# Nanobody design against a MarR family regulator

Target, a MarR family transcriptional regulator from Actinomycetota (possibly one domain of it): MSPEVHPLLPADPSVRLFRVVLTLATHLRTRMDQRLGAVDLTTQQAGVLTFVSAHPGSPTLGEVARALGTSHQNARQVVAALERKDLLEVRADASDGRVRRLAVTHRVAATFAERDLEDHQEVRRWLAPLTDDEQRHVAALLTRVLAELGSAQGRGTRGP

Starting nanobody: QVQLQESGGGLVQAGGSLRLSCAASGYTENIYLMGWYRQAPGKEREFVAAILRGGLEAYADSVKGRFTISRDNAKNTVYLQMNSLKPEDTAVYYCAARDARGFFALYWGQGTQVTVSS

Here is the predicted structure of the unmutated complex.
Amino acid sequence: MSPEVHPLLPADPSVRLFRVVLTLATHLRTRMDQRLGAVDLTTQQAGVLTFVSAHPGSPTLGEVARALGTSHQNARQVVAALERKDLLEVRADASDGRVRRLAVTHRVAATFAERDLEDHQEVRRWLAPLTDDEQRHVAALLTRVLAELGSAQGRGTRGP
Amino acid sequence: QVQLQESGGGLVQAGGSLRLSCAASGYTENIYLMGWYRQAPGKEREFVAAILRGGLEAYADSVKGRFTISRDNAKNTVYLQMNSLKPEDTAVYYCAARDARGFFALYWGQGTQVTVSS
């Protein structure tokens, strides 16, 4: 295969960039999922822990489901698994006992803090084909695109 | 972009105390976990202590009872109070912060040296 042009990639620079970014993102996500599996976490489980940890209060199961774009039933399964691991606690809402609120435990701080060092080293290894300067440059360019896409979403369509 | 600035390192005799500070600046609204790591010469960087935005704390076993992490939300600053210091606590101490916006969004400070003499 020619090193200048991959035979399965389009010649159009914009379409080529689009496909390369999506393919790379898929590969990086798969590698990170394998690492989370080594500590007995799935990507959804890590996502729930992040959302609850960053939430200003104590989110409900419904709020978690909406934030992760999943069903209430699936969110409940993920939360149950995290509760069994002592990473999450489920509590009745103080004003409505039928409402369930979520809080992380102290084990989340230890789990992520101990993992973050190893994960950082692996990400550096995965991106090592690029020099530090190249990494900064690519990140800056892609961040510019992300910023524009975020603005366009804020101006999204409104129904009558 | 988040920047972390450590301060408070230095030379201290065994049994002594030091207090490290780490101030976060920039886009800090999504920082939910801050912590301290250390690296001794010839060793791998290791976890020391961390604190969640909600105040929950975690410590490495080697420092429990001697080190205390705390935070000042108004200043986006975390502190590490290190008491009963031992020569084996000698290391470069790094502050780190975890951002909720990315799957793997960890920021690091430049580090501050702590040296404990016997």

The site was mostly helical, spanning target residues V104 to V123, with patches around M32 and T50 to A54. All three nanobody CDRs and framework residues Y37, R45, F47 and W108 contacted it. Numbering is sequential along each chain, not by an antibody scheme.

All structures and binding effects were computed, not measured, and may be mistaken. Each mutant was made from the baseline, the best design up to that point, and its replacements were always in the nanobody.

## 1. Y32T + L33F + A50S

Benchmarked against the baseline, Y32T + L33F + A50S ranked lower for predicted binding. In CDR1, Y32 had rested on target T50, S53 and A54, and L33 on target A109, which CDR2's A50 grazed. The mutant had no reliable pose, though losing the ring or crowding that alanine could have hurt.

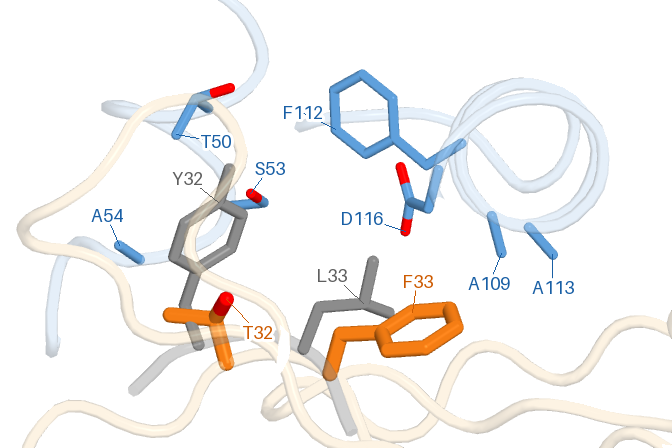
Y32T + L33F near target T50, S53, A54 and A109, with old side chains gray, new ones orange and target residues blue. In every panel, a dashed line is a polar contact in that particular model; the discussion ignores those that don't recur across predictions.

## 2. L56T + A58K + F103H

With L56T + A58K + F103H, the baseline was predicted to remain by far the better binder. Polar side chains replaced nonpolar ones facing target V104 to H106, A109 and A110, and M32 and L36, respectively. No dependable pose emerged, perhaps because burying polar groups is costly.

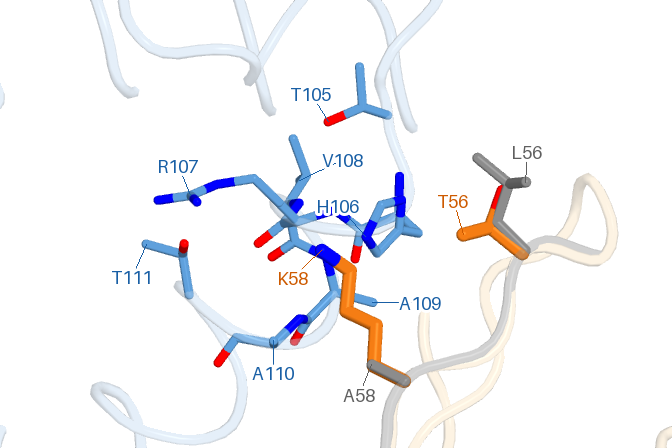
L56T + A58K overlaid on the earlier pose, near target T105, H106, A109 and A110.

## 3. L52V

Judged against the baseline, L52V conferred diminished predicted binding. The CDR2 leucine had packed against target A109. Valine's placement was uncertain, but its shorter, differently branched side chain may have fitted that surface less well.

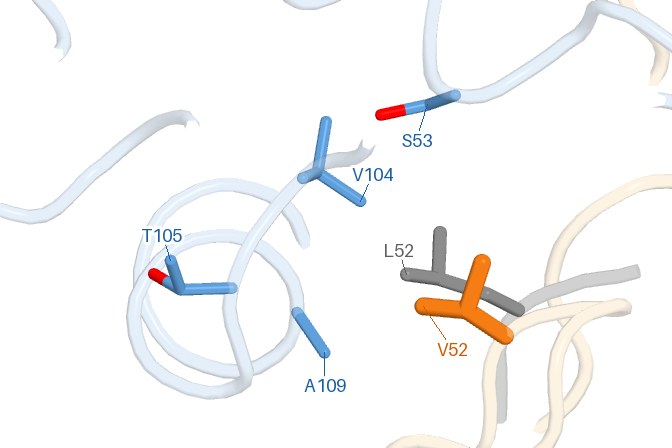
L52V near target S53, V104, T105 and A109.

## 4. R98M + F103S + F104Q

The R98M + F103S + F104Q mutant ranked below the baseline for predicted binding. It stripped CDR3 of the arginine that paired with target D116 and of both rings touching target M32. Without a trustworthy pose, the loss of charge could not be separated from the loss of packing.

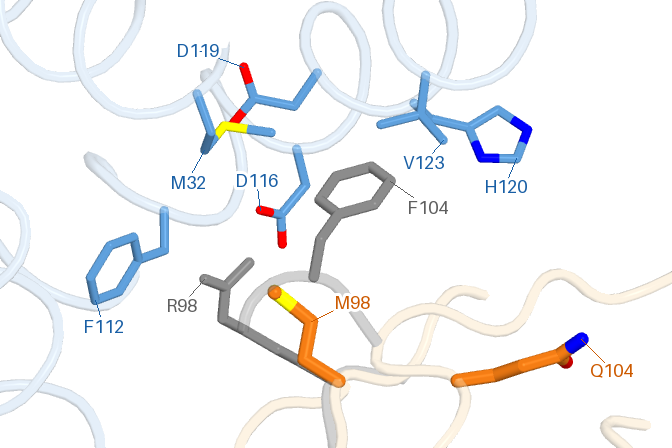
R98M + F104Q overlaid on the earlier pose, near target M32, F112, D116 and V123.

## 5. L52Y + A58F

Given L52Y + A58F, the baseline was expected to stay the better binder. Both CDR2 positions had met target A109, and A58 also touched target A110. The new pose was unresolved, but two rings may have been too bulky so close to the helix.

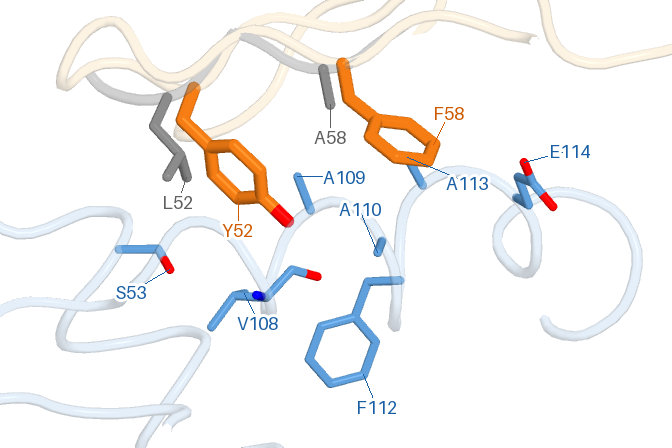
L52Y + A58F near target V108, A109, A110 and A113.

## 6. Y32R + F103R + F104V

Y32R + F103R + F104V sharply diminished predicted binding relative to the baseline. Three aromatic residues were lost, one from the target's T50 patch and two from around its M32. Arginines plausibly suited these uncharged contacts poorly, although the mutant could not be placed with confidence.

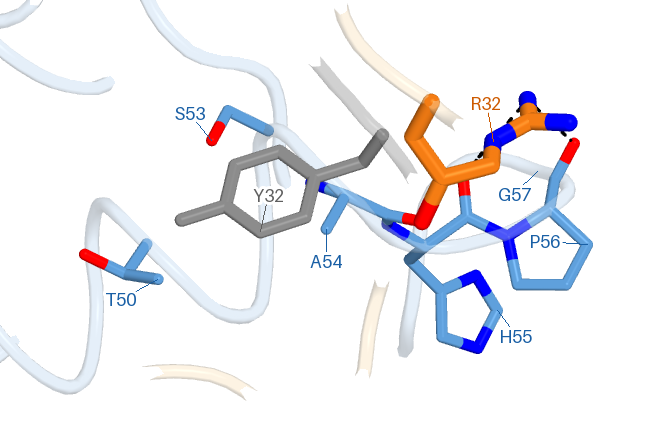
Y32R near target T50, S53, A54 and H55.

## 7. A50S + R98L + L106Y

Against the baseline, A50S + R98L + L106Y ranked far lower for predicted binding, with no reliable pose. Leucine could not keep R98's salt bridge to target D116, and tyrosine added bulk where L106 had touched that same aspartate. Either may have mattered, as may the serine near target A109.

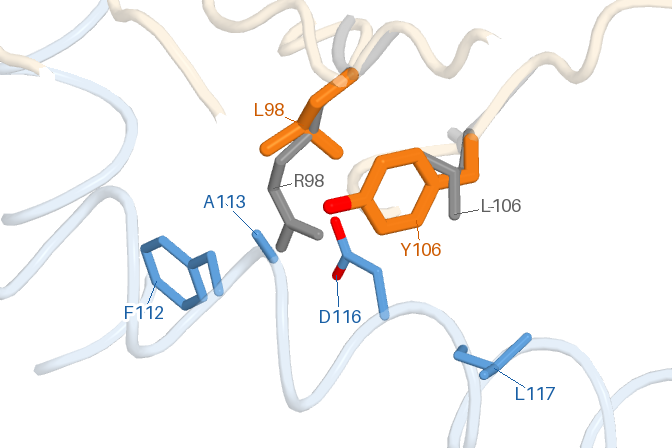
R98L + L106Y overlaid on the earlier pose, near target F112, D116 and L117.

## 8. L56M

With L56M, the baseline was predicted to be roughly matched, and it was retained. Methionine kept this CDR2 position's contacts with target T105 and H106 but lost V104, suggesting that the valine contact was dispensable.

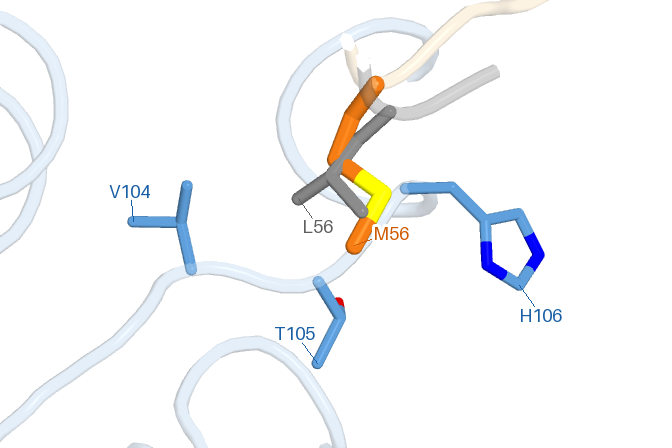
L56M beside target V104, T105 and H106.

## 9. L33N + R98L + L106F

Compared with the baseline, L33N + R98L + L106F conferred weaker predicted binding. A polar amide replaced the leucine on target A109, while the other replacements removed a charge and added a ring beside target D116. The pose was uncertain, so no single cause could be assigned.

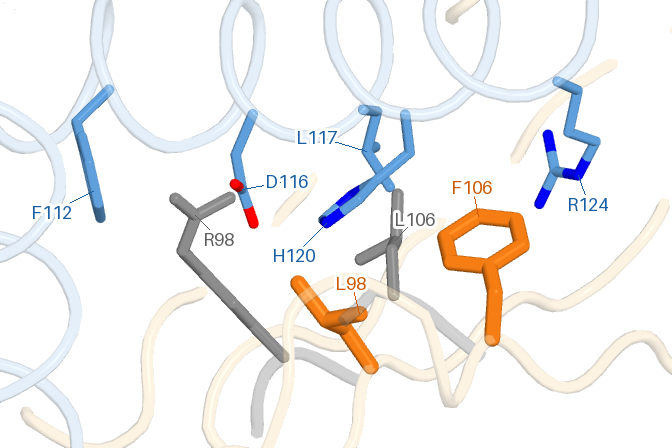
R98L + L106F near target F112, D116, L117 and H120.

## 10. L56M + F104I

L56M + F104I ranked lower than the baseline for predicted binding and gave no dependable pose. Since L56M alone had been neutral, F104I was the likelier cause. Isoleucine may not have covered target M32, D119 and V123 as the flat ring had.

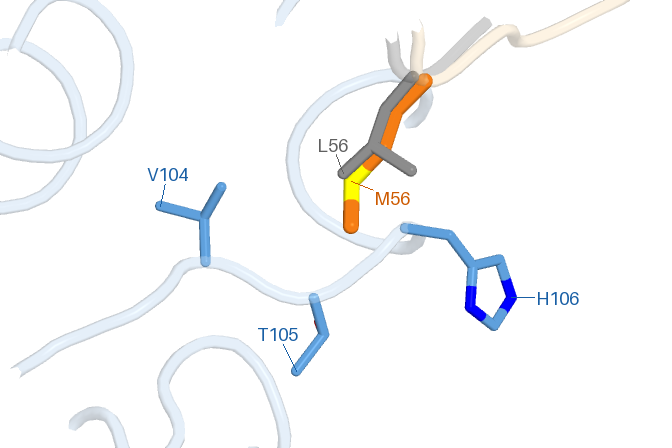
L56M near target V104, T105 and H106.

## 11. E57A

With E57A, the baseline was predicted to be outperformed, and this mutant became the new baseline. The CDR2 glutamate had only brushed target H106, and alanine brushed both H106 and A109. These light contacts explained little, though shedding an unpaired charge at the interface's edge may have helped.

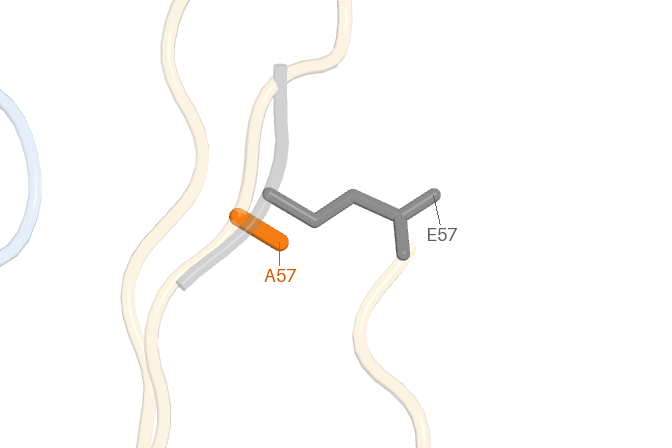
E57A, with no target residue close enough to be drawn.

## 12. E29G + L56G + F104Y

Judged against the baseline, E29G + L56G + F104Y conferred essentially no change in predicted binding and was not kept. CDR1 position 29 had no steady contact either way. G56 gave up leucine's packing on target T105 and H106, while Y104 kept target M32 but lost L36. A ring at 104 seemed tolerated, although opposing effects could have cancelled.

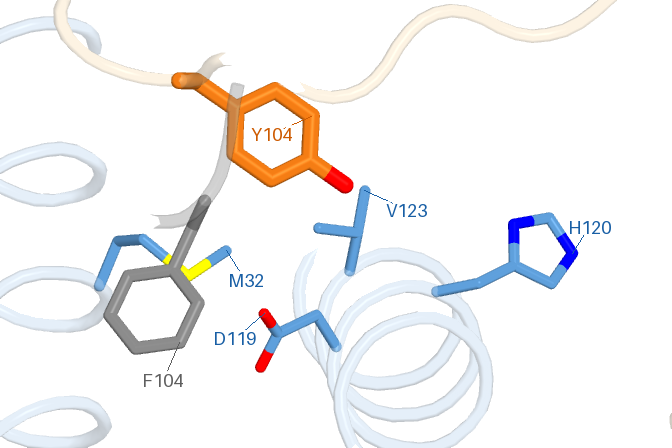
F104Y near target M32, D119, H120 and V123, with the old binder overlaid on the new pose.

## 13. Y32R + A100P

Benchmarked against the baseline, Y32R + A100P ranked far lower for predicted binding. Y32 had covered target T50, S53, A54 and F112, and CDR3's A100 had skimmed the same patch. With the pose unresolved, either the missing ring or proline's backbone constraint could have been responsible.

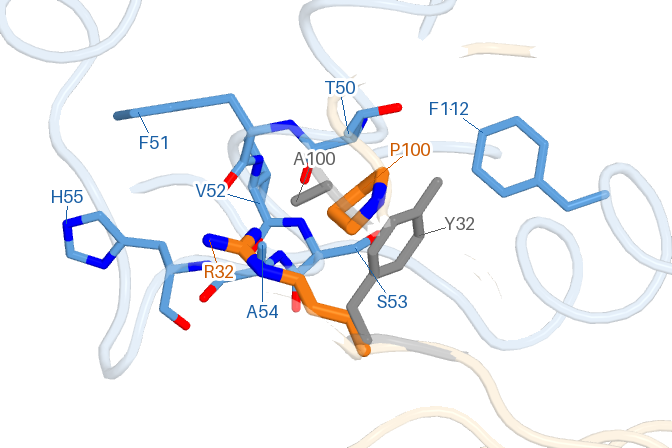
Y32R + A100P overlaid on the earlier pose, near target T50, S53, A54 and F112.

## 14. L56I

Given L56I, the baseline was expected to remain the better binder. Isoleucine kept target T105 and H106 and also reached V104, so the contacts did not explain the decline. Because methionine and glycine had been tolerated here, branching next to the backbone may have been the problem.

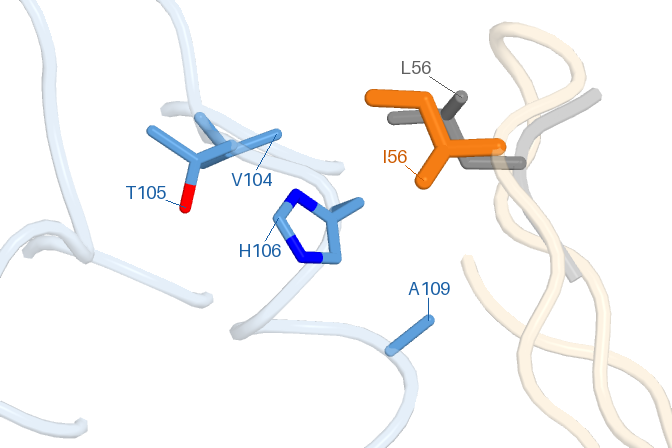
L56I beside target V104, T105, H106 and A109.

## 15. L56N + R98V

L56N + R98V conferred much weaker predicted binding than the baseline, without a trustworthy pose. Asparagine replaced the leucine on target T105 and H106, and valine removed the salt bridge to target D116. Position 56 had accepted even glycine, making the lost arginine the stronger suspect.

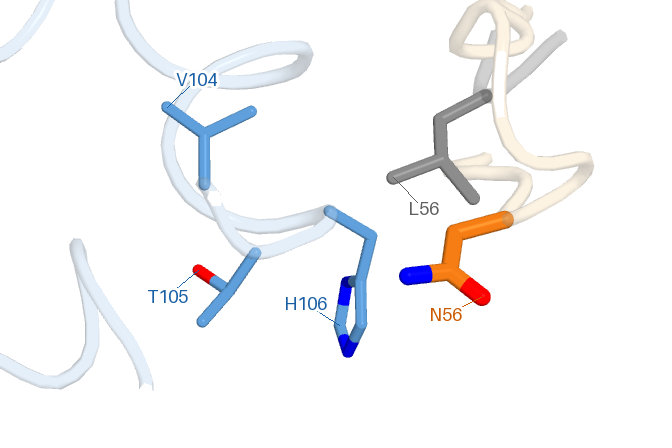
L56N near target V104, T105 and H106.

## 16. Y32F + A58G + A105M

Y32F + A58G + A105M ranked above the baseline for predicted binding, and all three were carried forward. F32 kept tyrosine's four target partners without the hydroxyl. G58 touched target A109 and A110 more lightly, while nanobody F47 and A50 gained packing there, suggesting a closer approach. In CDR3, where A105 had no steady contact, M105 packed against target D116 and formed a backbone hydrogen bond to it. No replacement was tested alone, so the credit was shared.

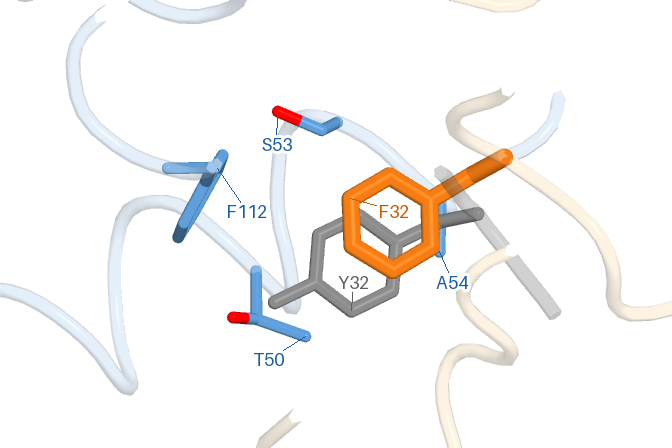
Y32F beside target T50, S53, A54 and F112.

## 17. I51P + L52F

With I51P + L52F, the baseline was predicted to bind far better than the mutant. I51 had grazed target A109, and L52 had packed against target V108 and A109. No reliable pose emerged, but proline may have distorted CDR2, or the ring may have fitted poorly.

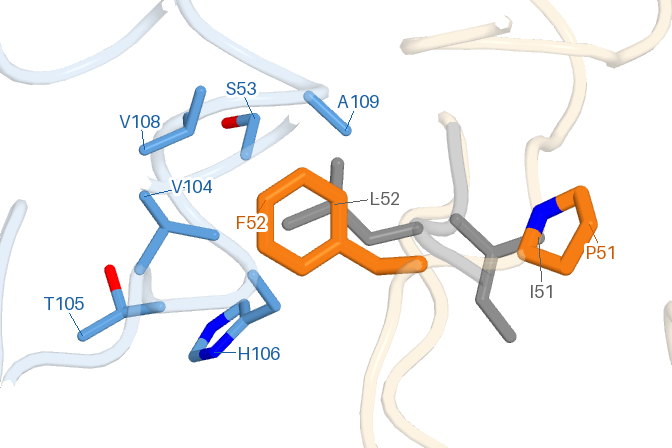
I51P + L52F near target V104, V108 and A109.

## 18. N30G + L106S

Judged against the baseline, N30G + L106S conferred improved predicted binding, and both were kept. Neither position, in CDR1 and CDR3 respectively, steadily touched the target before or after. The contacts therefore left the gain unexplained, though a change in loop shape was possible.

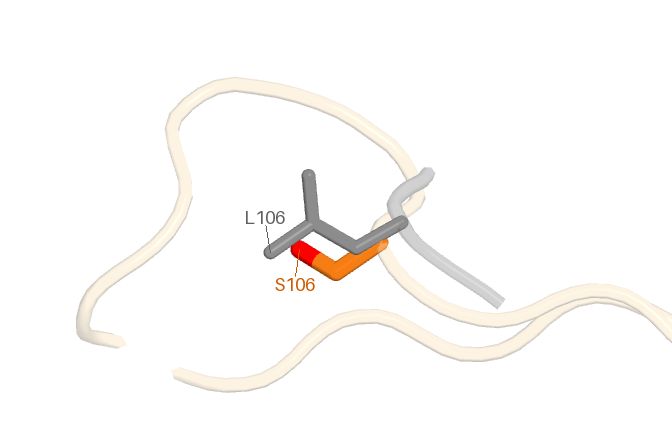
L106S, with no target residue close enough to be drawn.

## The final design and what the target favored

The best design carried N30G + Y32F + E57A + A58G + A105M + L106S: QVQLQESGGGLVQAGGSLRLSCAASGYTEGIFLMGWYRQAPGKEREFVAAILRGGLAGYADSVKGRFTISRDNAKNTVYLQMNSLKPEDTAVYYCAARDARGFFMSYWGQGTQVTVSS

It ranked far above the starting nanobody for predicted binding, with a confidently modelled interface.

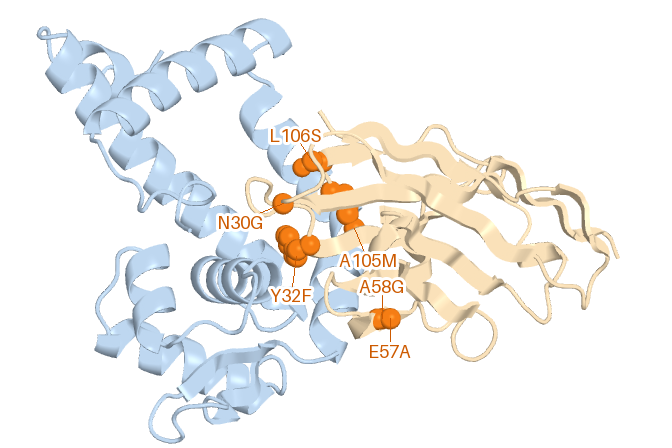
The final complex, with the target pale blue, the nanobody pale orange and side chains that differ from the start as orange spheres.

The predictions favored a close, largely nonpolar fit along the target's helix. Nanobody L33, A50 and L52 gathered around target A109, while framework Y37, R45, F47 and W108 covered target A110 to L117, with Y37 hydrogen-bonding to the A113 backbone. Rings were favored at nanobody position 32, against target T50, S53, A54 and F112, and at 103 and 104, against target M32 and D116 to V123.

Every mutant lacking nanobody R98 fared worse, although it was never replaced alone. It began paired with target D116 and ended hydrogen-bonded to target T50 and packed on F112, with nanobody M105 engaging D116.

The predictions also favored leucine at nanobody 52, leucine or methionine at 56 and alanine at 57. They argued against valine at 52 and isoleucine at 56 and, less directly, against bulk at 58, proline at 51 or 100, and polar or charged replacements for the interface rings.